Changes to a nanobody designed against RsfS

The target was ribosomal silencing factor RsfS from Gammaproteobacteria.

Target sequence: MTKLLTAAELKDLALASIEELKAQDITVLDVRGKASFTDFMIVASGTSDRHLKAMSNQIHIDAKAAGNPPLSTEGEDTRNWILVDLGDVIVHLMRPEVREMYEIEKLWRIGGNMRTSNHSA

Starting nanobody (both chains numbered sequentially): QVQLVESGGGLVQAGDSLRLACAASGITFSDYAMGWFRQAPGKEREYIARISSDGSITYYADSVKGRYTISRDNAKNTAYLQMNSLKPEDTANYYCAAGIYAPYPGWERGYDYWGQGTQVTVSS

The predicted pose of the binder on its target:
């Protein structure tokens, strides 16, 4: 299957989607050579269950429009942690307390600390 | 070379208990979340349970909640699955898996390493 966007372009698209909706504490991890399942991981916080859902929906809309519809989405029913799997990019959308609890930050500390932006609150 | 080796499977009667172990080598075990999955013949692989790298957070699939307990011993590089009140429908090949991110509990693509499986057979 021919992919329309590079992994870096898909990462930038997903970032733009969540920045438009004012995602908080955005961390981008380049995991090429460290994880086998994807190239980039984005971790971002939201202020409410509705905010997480809105960001997930925006990623779906924008990724589909770019020819890269999500492969899957997890956690829509829990509303405190949503995972959007775009293939070469995965996006974790989390409440801040959940984010601290689930240890996602370990790769951020181990694999480098590139942060692209925080949203203007 | 990373290896995950499951053990403890076997043939048991309905209502019995079994304890599975997953011994890990070739990774820094305490950095990894661990999951257990199972696959019955002719069926898709099914998520069972997941435990965070430090052992403080566990998740269970509804099908086993209350009957199974996941645990880990980071000093021994081993994860465990205690299975109680076994039923014939629990018959499956059981796999452990390891992921360096605390992967979303049932999301198989988030697990980097998988064991070869251990067979559990529950007769009625």
């Amino acid at each position: 299957m021919t992919k329309l966007l590079t992994a870096a372009e898909l990462k930038d698209l997903a970032l733009a989607s969540i920045e438009e909706l004012k995602a908080q504490d955005i961390t981008v991890l380049d995991v090429r050579g460290k994880a086998s399942f994807t190239d980039f991981m984005i971790v971002a916080s939201g202020t409410s269950d509705r905010h997480l859902k809105a960001m997930s929906n925006q990623i779906h809309i924008d990724a589909k429009a770019a020819g890269n519809p999500p492969l899957s989405t997890e956690g829509e029913d829990t509303r405190n942690w949503i995972l959007v799997d775009l293939g070469d990019v995965i996006v974790h959308l989390m409440r801040p307390e959940v984010r601290e609890m689930y240890e996602i930050e370990k790769l951020w500390r181990i694999g480098g600390n590139m942060r692209t932006s925080n949203h203007s609150a | 070379q990373v290896q995950l080796v499951e053990s403890g499977g076997g043939l048991v009667q309905a209502g019995d208990s079994l304890r599975l172990a997953c011994a890990a080598s070739g990774i820094t075990f305490s950095d990894y979340a661990m999951g257990w999955f199972r696959q019955a013949p002719g069926k898709e692989r099914e998520y069972i349970a997941r435990i965070s790298s430090d052992g403080s957070i566990t998740y269970y699939a509804d099908s086993v909640k209350g009957r199974y307990t996941i645990s880990r011993d980071n000093a021994k590089n081993t994860a465990y699955l205690q299975m109680n009140s076994l039923k014939p429908e629990d018959t499956a090949n059981y796999y452990c898996a390891a992921g360096i991110y605390a992967p979303y509990p049932g999301w198989e693509r988030g697990y980097d390493y998988w064991g070869q499986g251990t067979q559990v057979t529950v007769s009625s």

The structures and binding effects here are model predictions, so experiments could show something different.

1. The first round changed the nanobody's Ser53 to Glu in CDR2 and Tyr104 to Val in CDR3. Predicted recognition of the target was far poorer, with no reliable pose. Ser53 had hydrogen-bonded to the target's Glu103 and Lys106, while Tyr104 had rested on its Glu74, Gly75, Trp81 and Leu83 and bonded to the Gly75 backbone. Charge repulsion, loss of the ring, or both could have been responsible. The starting design remained the template.

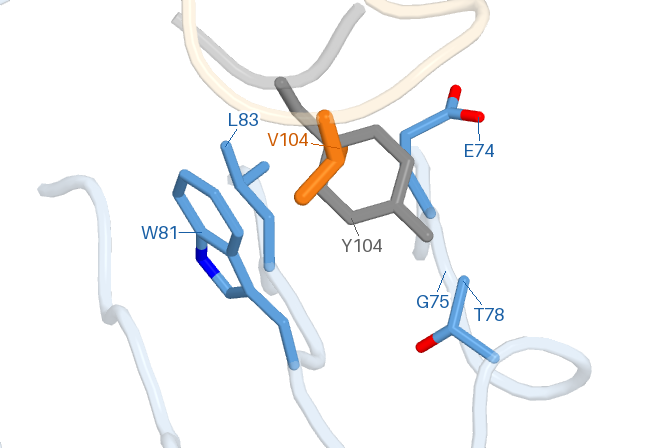
Tyr104 to Val near the target's Glu74, Gly75, Trp81 and Leu83, with the old side chain gray, the new one orange and target residues blue. Only one of the repeated predictions is pictured each time, with dashes for its possible hydrogen bonds; the description keeps to bonds found in a majority of the models.

2. This round changed Ser52 to Asn in CDR2, plus Pro103 to Val and Arg109 to Lys in CDR3. Predicted affinity was higher than the template's. Asn52 only grazed the target, but Val103 packed against target Leu107, where proline had just brushed Trp81. Lys109 gave up arginine's hydrogen bonds to the backbone of target Phe37 and Gly87, kept the salt bridge to Asp85 and leaned on Phe37. The nanobody's Asp54 and Ser56 also gained a salt bridge and a hydrogen bond, respectively, to target Lys106. No single change could be credited, and all three entered the template.

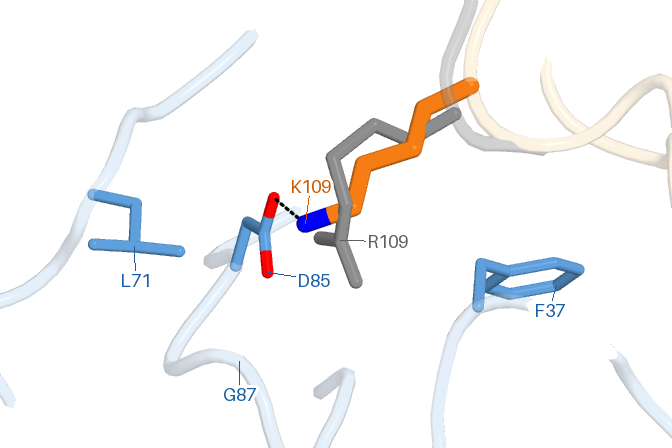
Arg109 to Lys beside the target's Phe37, Asp85 and Gly87.

3. Changing Asp54 to Asn and Tyr104 to Trp was predicted to destabilize the complex severely. No trustworthy pose emerged. Asn removed the charge that had paired with target Lys106, and Trp put a larger ring where tyrosine had bonded to the backbone of target Gly75 and Trp81. Either could have mattered, and neither was kept.

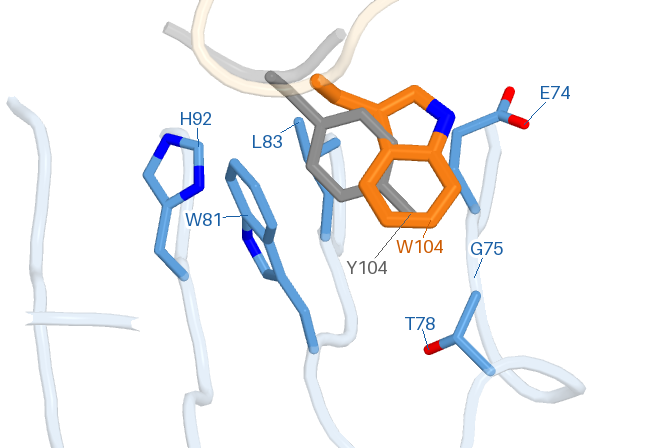
Tyr104 to Trp among the target's Glu74, Gly75, Trp81 and Leu83.

4. Changing Tyr59 to Glu in CDR2 and Ile100 to Leu in CDR3 was expected to leave the nanobody better able to bind. Tyr59 had packed against Tyr102 on a target helix, and Glu59 hydrogen-bonded to it instead, a natural pairing for a carboxylate and a phenol. Leu100 lost isoleucine's packing on target Ile110 and only skimmed Lys34 and Leu107. That made position 59 the likelier source of the gain, though this round could not separate them. Both were carried forward.

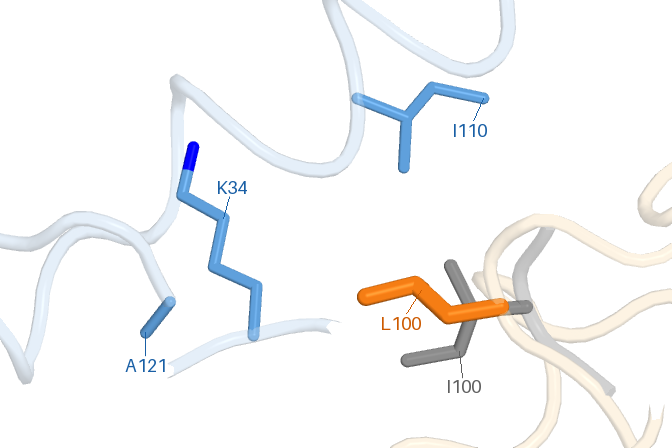
Ile100 to Leu near the target's Lys34 and Ile110.

5. Next came Tyr104 to Asn and Gly110 to Ala, both in CDR3. Computationally, this variant bound much less favorably than the template. Asn104 still reached target Trp81 and Leu83, but lost the Glu74 contact and both backbone hydrogen bonds. Ala110 sat more firmly on target Phe37 than glycine had. The losses at 104 looked the more probable cause, although replacing a glycine can also strain a loop. The template stayed.

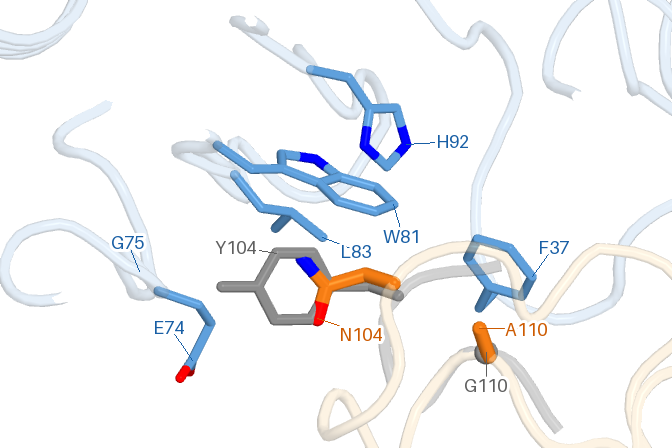
Tyr104 to Asn and Gly110 to Ala, with the target's Phe37, Glu74, Trp81 and Leu83.

6. With Ile57 to Val alone, in CDR2, predicted recognition of the target was better. Valine covered the same target residues, Tyr102 and Glu103, with one carbon fewer. The nanobody's neighboring Ser56 gained a hydrogen bond to target Glu103, while its Val103 lost contact with target Ile104. The smaller side chain may have let CDR2 settle more comfortably against the target. This became the template.

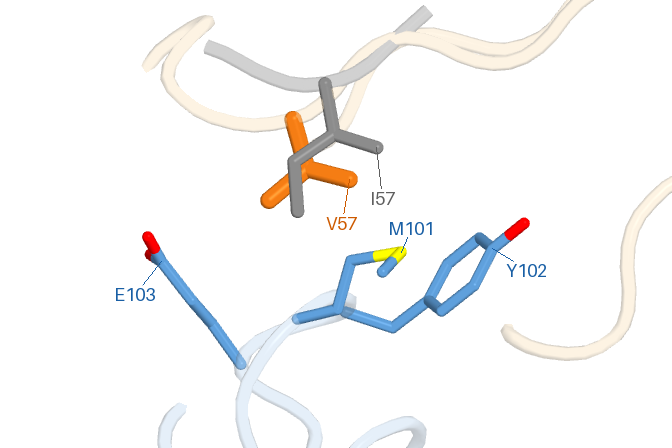
Ile57 to Val beside the target's Met101, Tyr102 and Glu103.

7. This round paired Asp54 to Ile with Trp107 to Phe in CDR3. Predicted affinity fell below the template's. Ile54 made no lasting contact, so the salt bridge to target Lys106 disappeared, along with Ser56's bond to that lysine. Phe107 retained tryptophan's packing on target Phe37, Leu83, Asp85 and Ile90 but no longer reached Glu74. Each change removed something, and both were dropped.

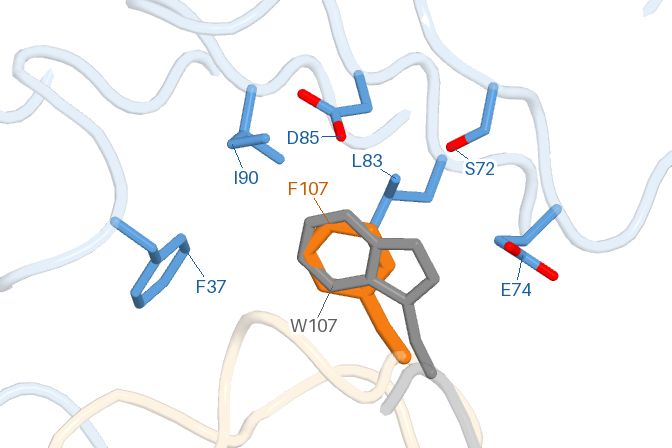
Trp107 to Phe against the target's Phe37, Glu74, Leu83, Asp85 and Ile90.

8. Changing Glu59 back to Tyr, together with Tyr104 to Phe, was predicted to make the complex much less stable. Position 59 packed on target Tyr102 either way, as glutamate's hydrogen bond was no longer evident in the template. Phe104 kept the contacts with target Glu74, Trp81 and Leu83 but lost both backbone hydrogen bonds. That suggested a job for the tyrosine hydroxyl, but the reversion at 59 could also have explained the drop. Neither was adopted.

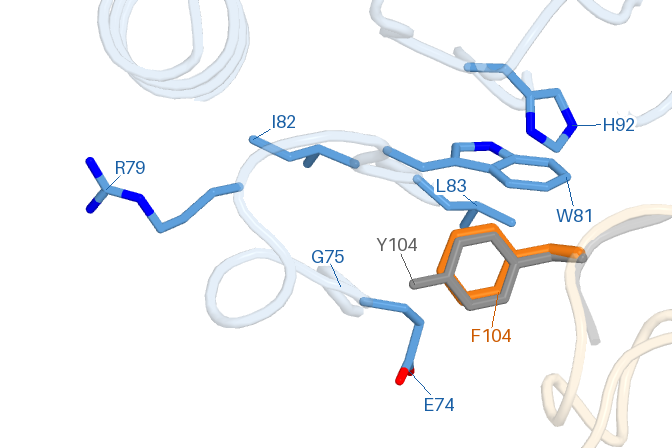
Tyr104 to Phe near the target's Glu74, Gly75, Trp81 and Leu83.

9. The combination of Asn52 to Asp, Val57 to Leu and, in CDR3, Asp112 to Ala was expected to leave the nanobody far less able to bind. Asp52 found no steady partner, Leu57 traded target Glu103 for Met101, and Ala112 lost the hydrogen bond to target Ser36. The nanobody's Ser56 also let go of both target Glu103 and Lys106. Glu59 regained its bond to target Tyr102, but the polar losses apparently outweighed it. The template was retained.

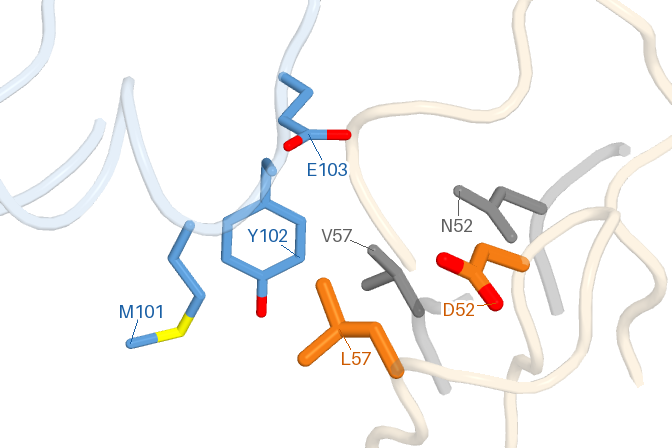
Val57 to Leu and Asn52 to Asp beside the target's Met101, Tyr102 and Glu103.

10. Val57 to Met was tried by itself. In the model, it bound less favorably than the template. Like leucine, methionine lay against target Met101 and Tyr102 instead of Tyr102 and Glu103. Since isoleucine had also ranked below valine, the position seemed to prefer a compact side chain to extra hydrophobic bulk. Val57 stayed.

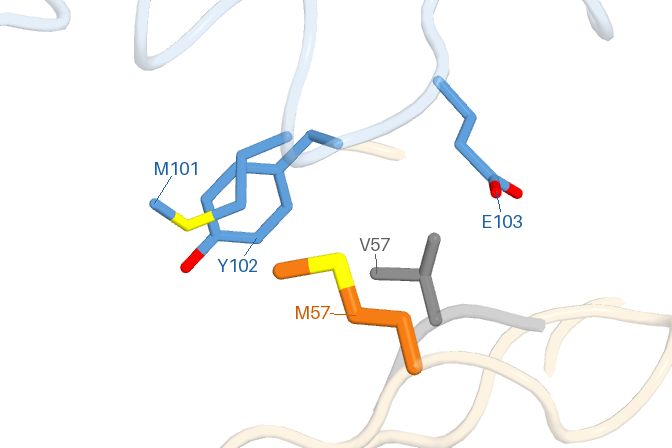
Val57 to Met near the target's Met101, Tyr102 and Glu103.

11. In the Asp54 to Leu variant, predicted recognition was far poorer. Leucine had no stable contact with the target. It removed an awkward negative charge near target Glu103, but also the salt bridge to Lys106. Ser56 lost both its hydrogen bonds, and Val57 came off target Glu103. The aspartate therefore seemed to help hold this stretch of CDR2 in place, and it was kept. The contacts did not fully explain why this was costlier than round 7.

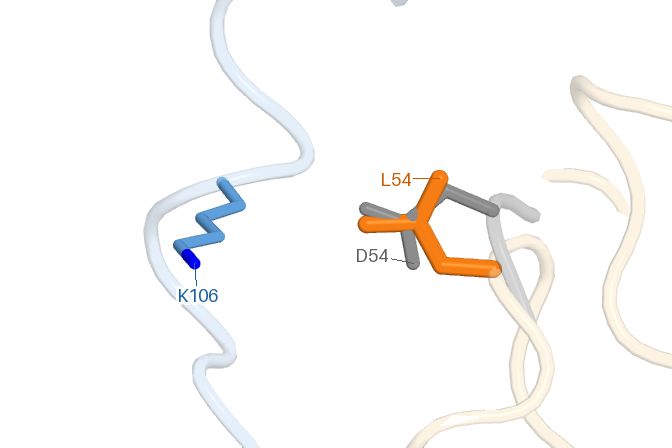
Asp54 to Leu next to the target's Lys106.

12. This round changed Ser30 to Lys in CDR1, Asn52 to Asp and Asp54 to Asn. Predicted affinity was about the same as the template's. Position 30 made no steady contact with either side chain. Asp52 took over the salt bridge to target Lys106, along with the proximity to Glu103, and Asn54 hydrogen-bonded to the same lysine. The charge could apparently move, provided Lys106 still had its partners. The template was left as it was.

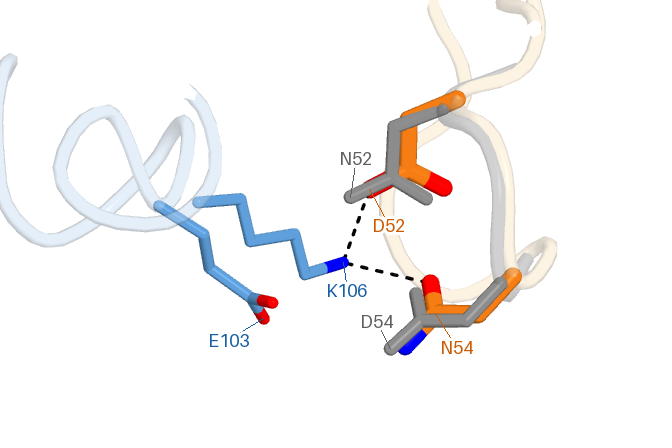
Asn52 to Asp and Asp54 to Asn beside the target's Glu103 and Lys106.

13. Changing Val57 to Asn, Tyr104 to Gly and Trp107 to Phe was predicted to destabilize the complex greatly. Gly104 hardly reached target Trp81, and Phe107 lost target Glu74 and Asp85. Asn57 left target Tyr102 and Glu103 to bond to the Met101 backbone. The nanobody shifted on the target, and Asp54 and Ser56 both lost hold of target Lys106. Shrinking two aromatics at once plausibly loosened the whole interface, and none of the three changes was kept.

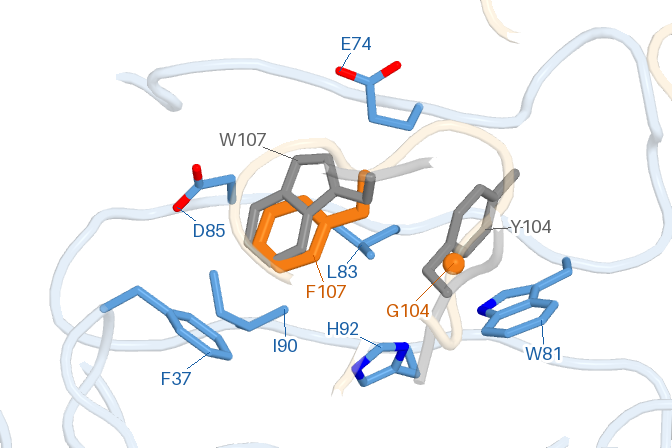
Trp107 to Phe and Tyr104 to Gly over the target's Phe37, Glu74, Trp81, Leu83 and Ile90.

14. Glu59 to Tyr, now alone, was expected to leave the nanobody much less able to bind. Both side chains packed on target Tyr102. Elsewhere, Ser56 lost its bond to target Glu103 and the nanobody's Asp31 met target Ile110, modest differences that hardly explained so large a drop. Still, this isolated a preference for glutamate and meant that round 8 could not be blamed on Phe104 alone. Glu59 stayed.

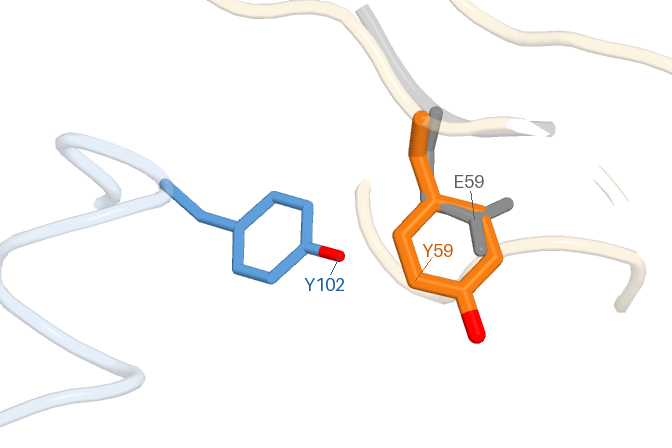
Glu59 to Tyr against the target's Tyr102.

15. The changes here were Glu59 to Leu, Gly110 to Ser and Asp112 to Lys. Computationally, the variant bound far less favorably than the template. Leu59 still touched target Tyr102, but Ser110 lost glycine's light contact with target Phe37, and Lys112 lost the bond to target Ser36. The binding position moved, giving CDR3 some new packing but breaking Asp54's salt bridge to target Lys106. With two acidic side chains removed together, the cause could not be narrowed down. All three changes were discarded.

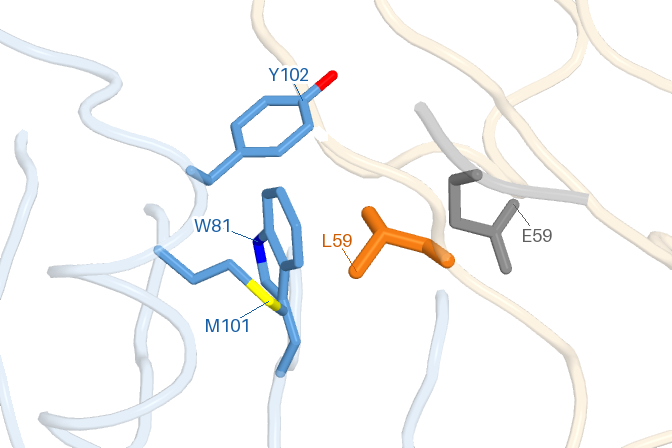
Glu59 to Leu near the target's Trp81, Met101 and Tyr102.

16. With Val103 to Asn and Trp107 to Tyr, predicted recognition was much poorer. Tyr107 preserved tryptophan's packing partners and added a hydrogen bond to target Asp85. Asn103, however, left target Trp81 and Leu107 for Ile104, and over in CDR2 Ser56 lost both hydrogen bonds. A polar amide in place of valine's nonpolar packing was a reasonable suspect, though it was not tested separately. The template held.

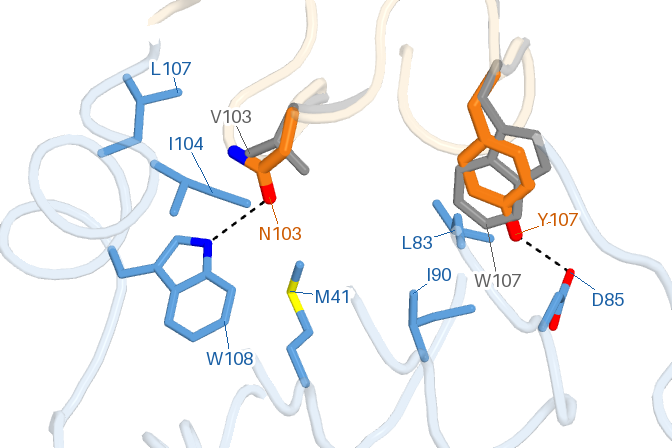
Trp107 to Tyr and Val103 to Asn among the target's Leu83, Asp85, Ile104 and Leu107.

17. This round combined Ser30 to Met with Tyr104 to Trp. Predicted affinity was far lower than the template's. Position 30 again had no steady contact. Trp104 covered target Glu74, Gly75, Trp81 and Leu83 but made neither backbone hydrogen bond, and the nanobody's Ser56, Val57 and Glu59 each lost a contact. The larger ring probably could not make up for tyrosine's polar anchoring. Neither change was kept.

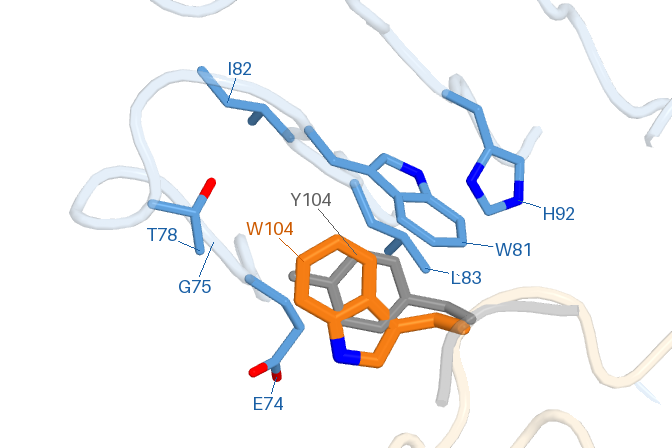
Tyr104 to Trp against the target's Glu74, Gly75, Trp81 and Leu83.

The best design overall was the template from round 6, carrying Asn52, Val57, Glu59, Leu100, Val103 and Lys109. Its predicted binding was far better than that of the starting design, and its interface was modelled with confidence.

Final nanobody: QVQLVESGGGLVQAGDSLRLACAASGITFSDYAMGWFRQAPGKEREYIARINSDGSVTEYADSVKGRYTISRDNAKNTAYLQMNSLKPEDTANYYCAAGLYAVYPGWEKGYDYWGQGTQVTVSS

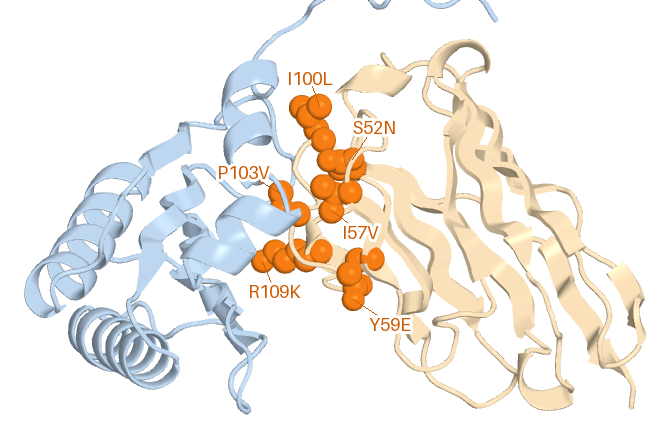
The final complex, with the target pale blue, the nanobody pale orange and side chains that differ from the start as orange spheres.

For this target, the predictions favored aromatic CDR3 residues against the strands and the Phe37 loop. The nanobody's Tyr104 packed around target Trp81 and Leu83 while bonding to the backbone, and every variant replacing it fared far worse, though always alongside other changes. Its Trp107 spanned target Phe37, Leu83 and Ile90, and variants with smaller rings also lost ground, again never alone. The nanobody's Tyr101 and Pro105 added packing but were never varied. Around this core, the favored design had nonpolar Val103 on target Trp81 and Leu107, positively charged Lys109 at target Asp85, and Asp112 bonded to target Ser36.

In CDR2, the predictions favored an acidic partner for target Lys106, at position 54 or at 52 with Asn54, while Ser56 bridged target Glu103 and Lys106. Against target Tyr102, they preferred a compact valine at 57 and glutamate over tyrosine at 59. They argued against a hydrophobic residue at 54, a longer side chain at 57, and giving up Tyr104's hydrogen bonds for extra bulk.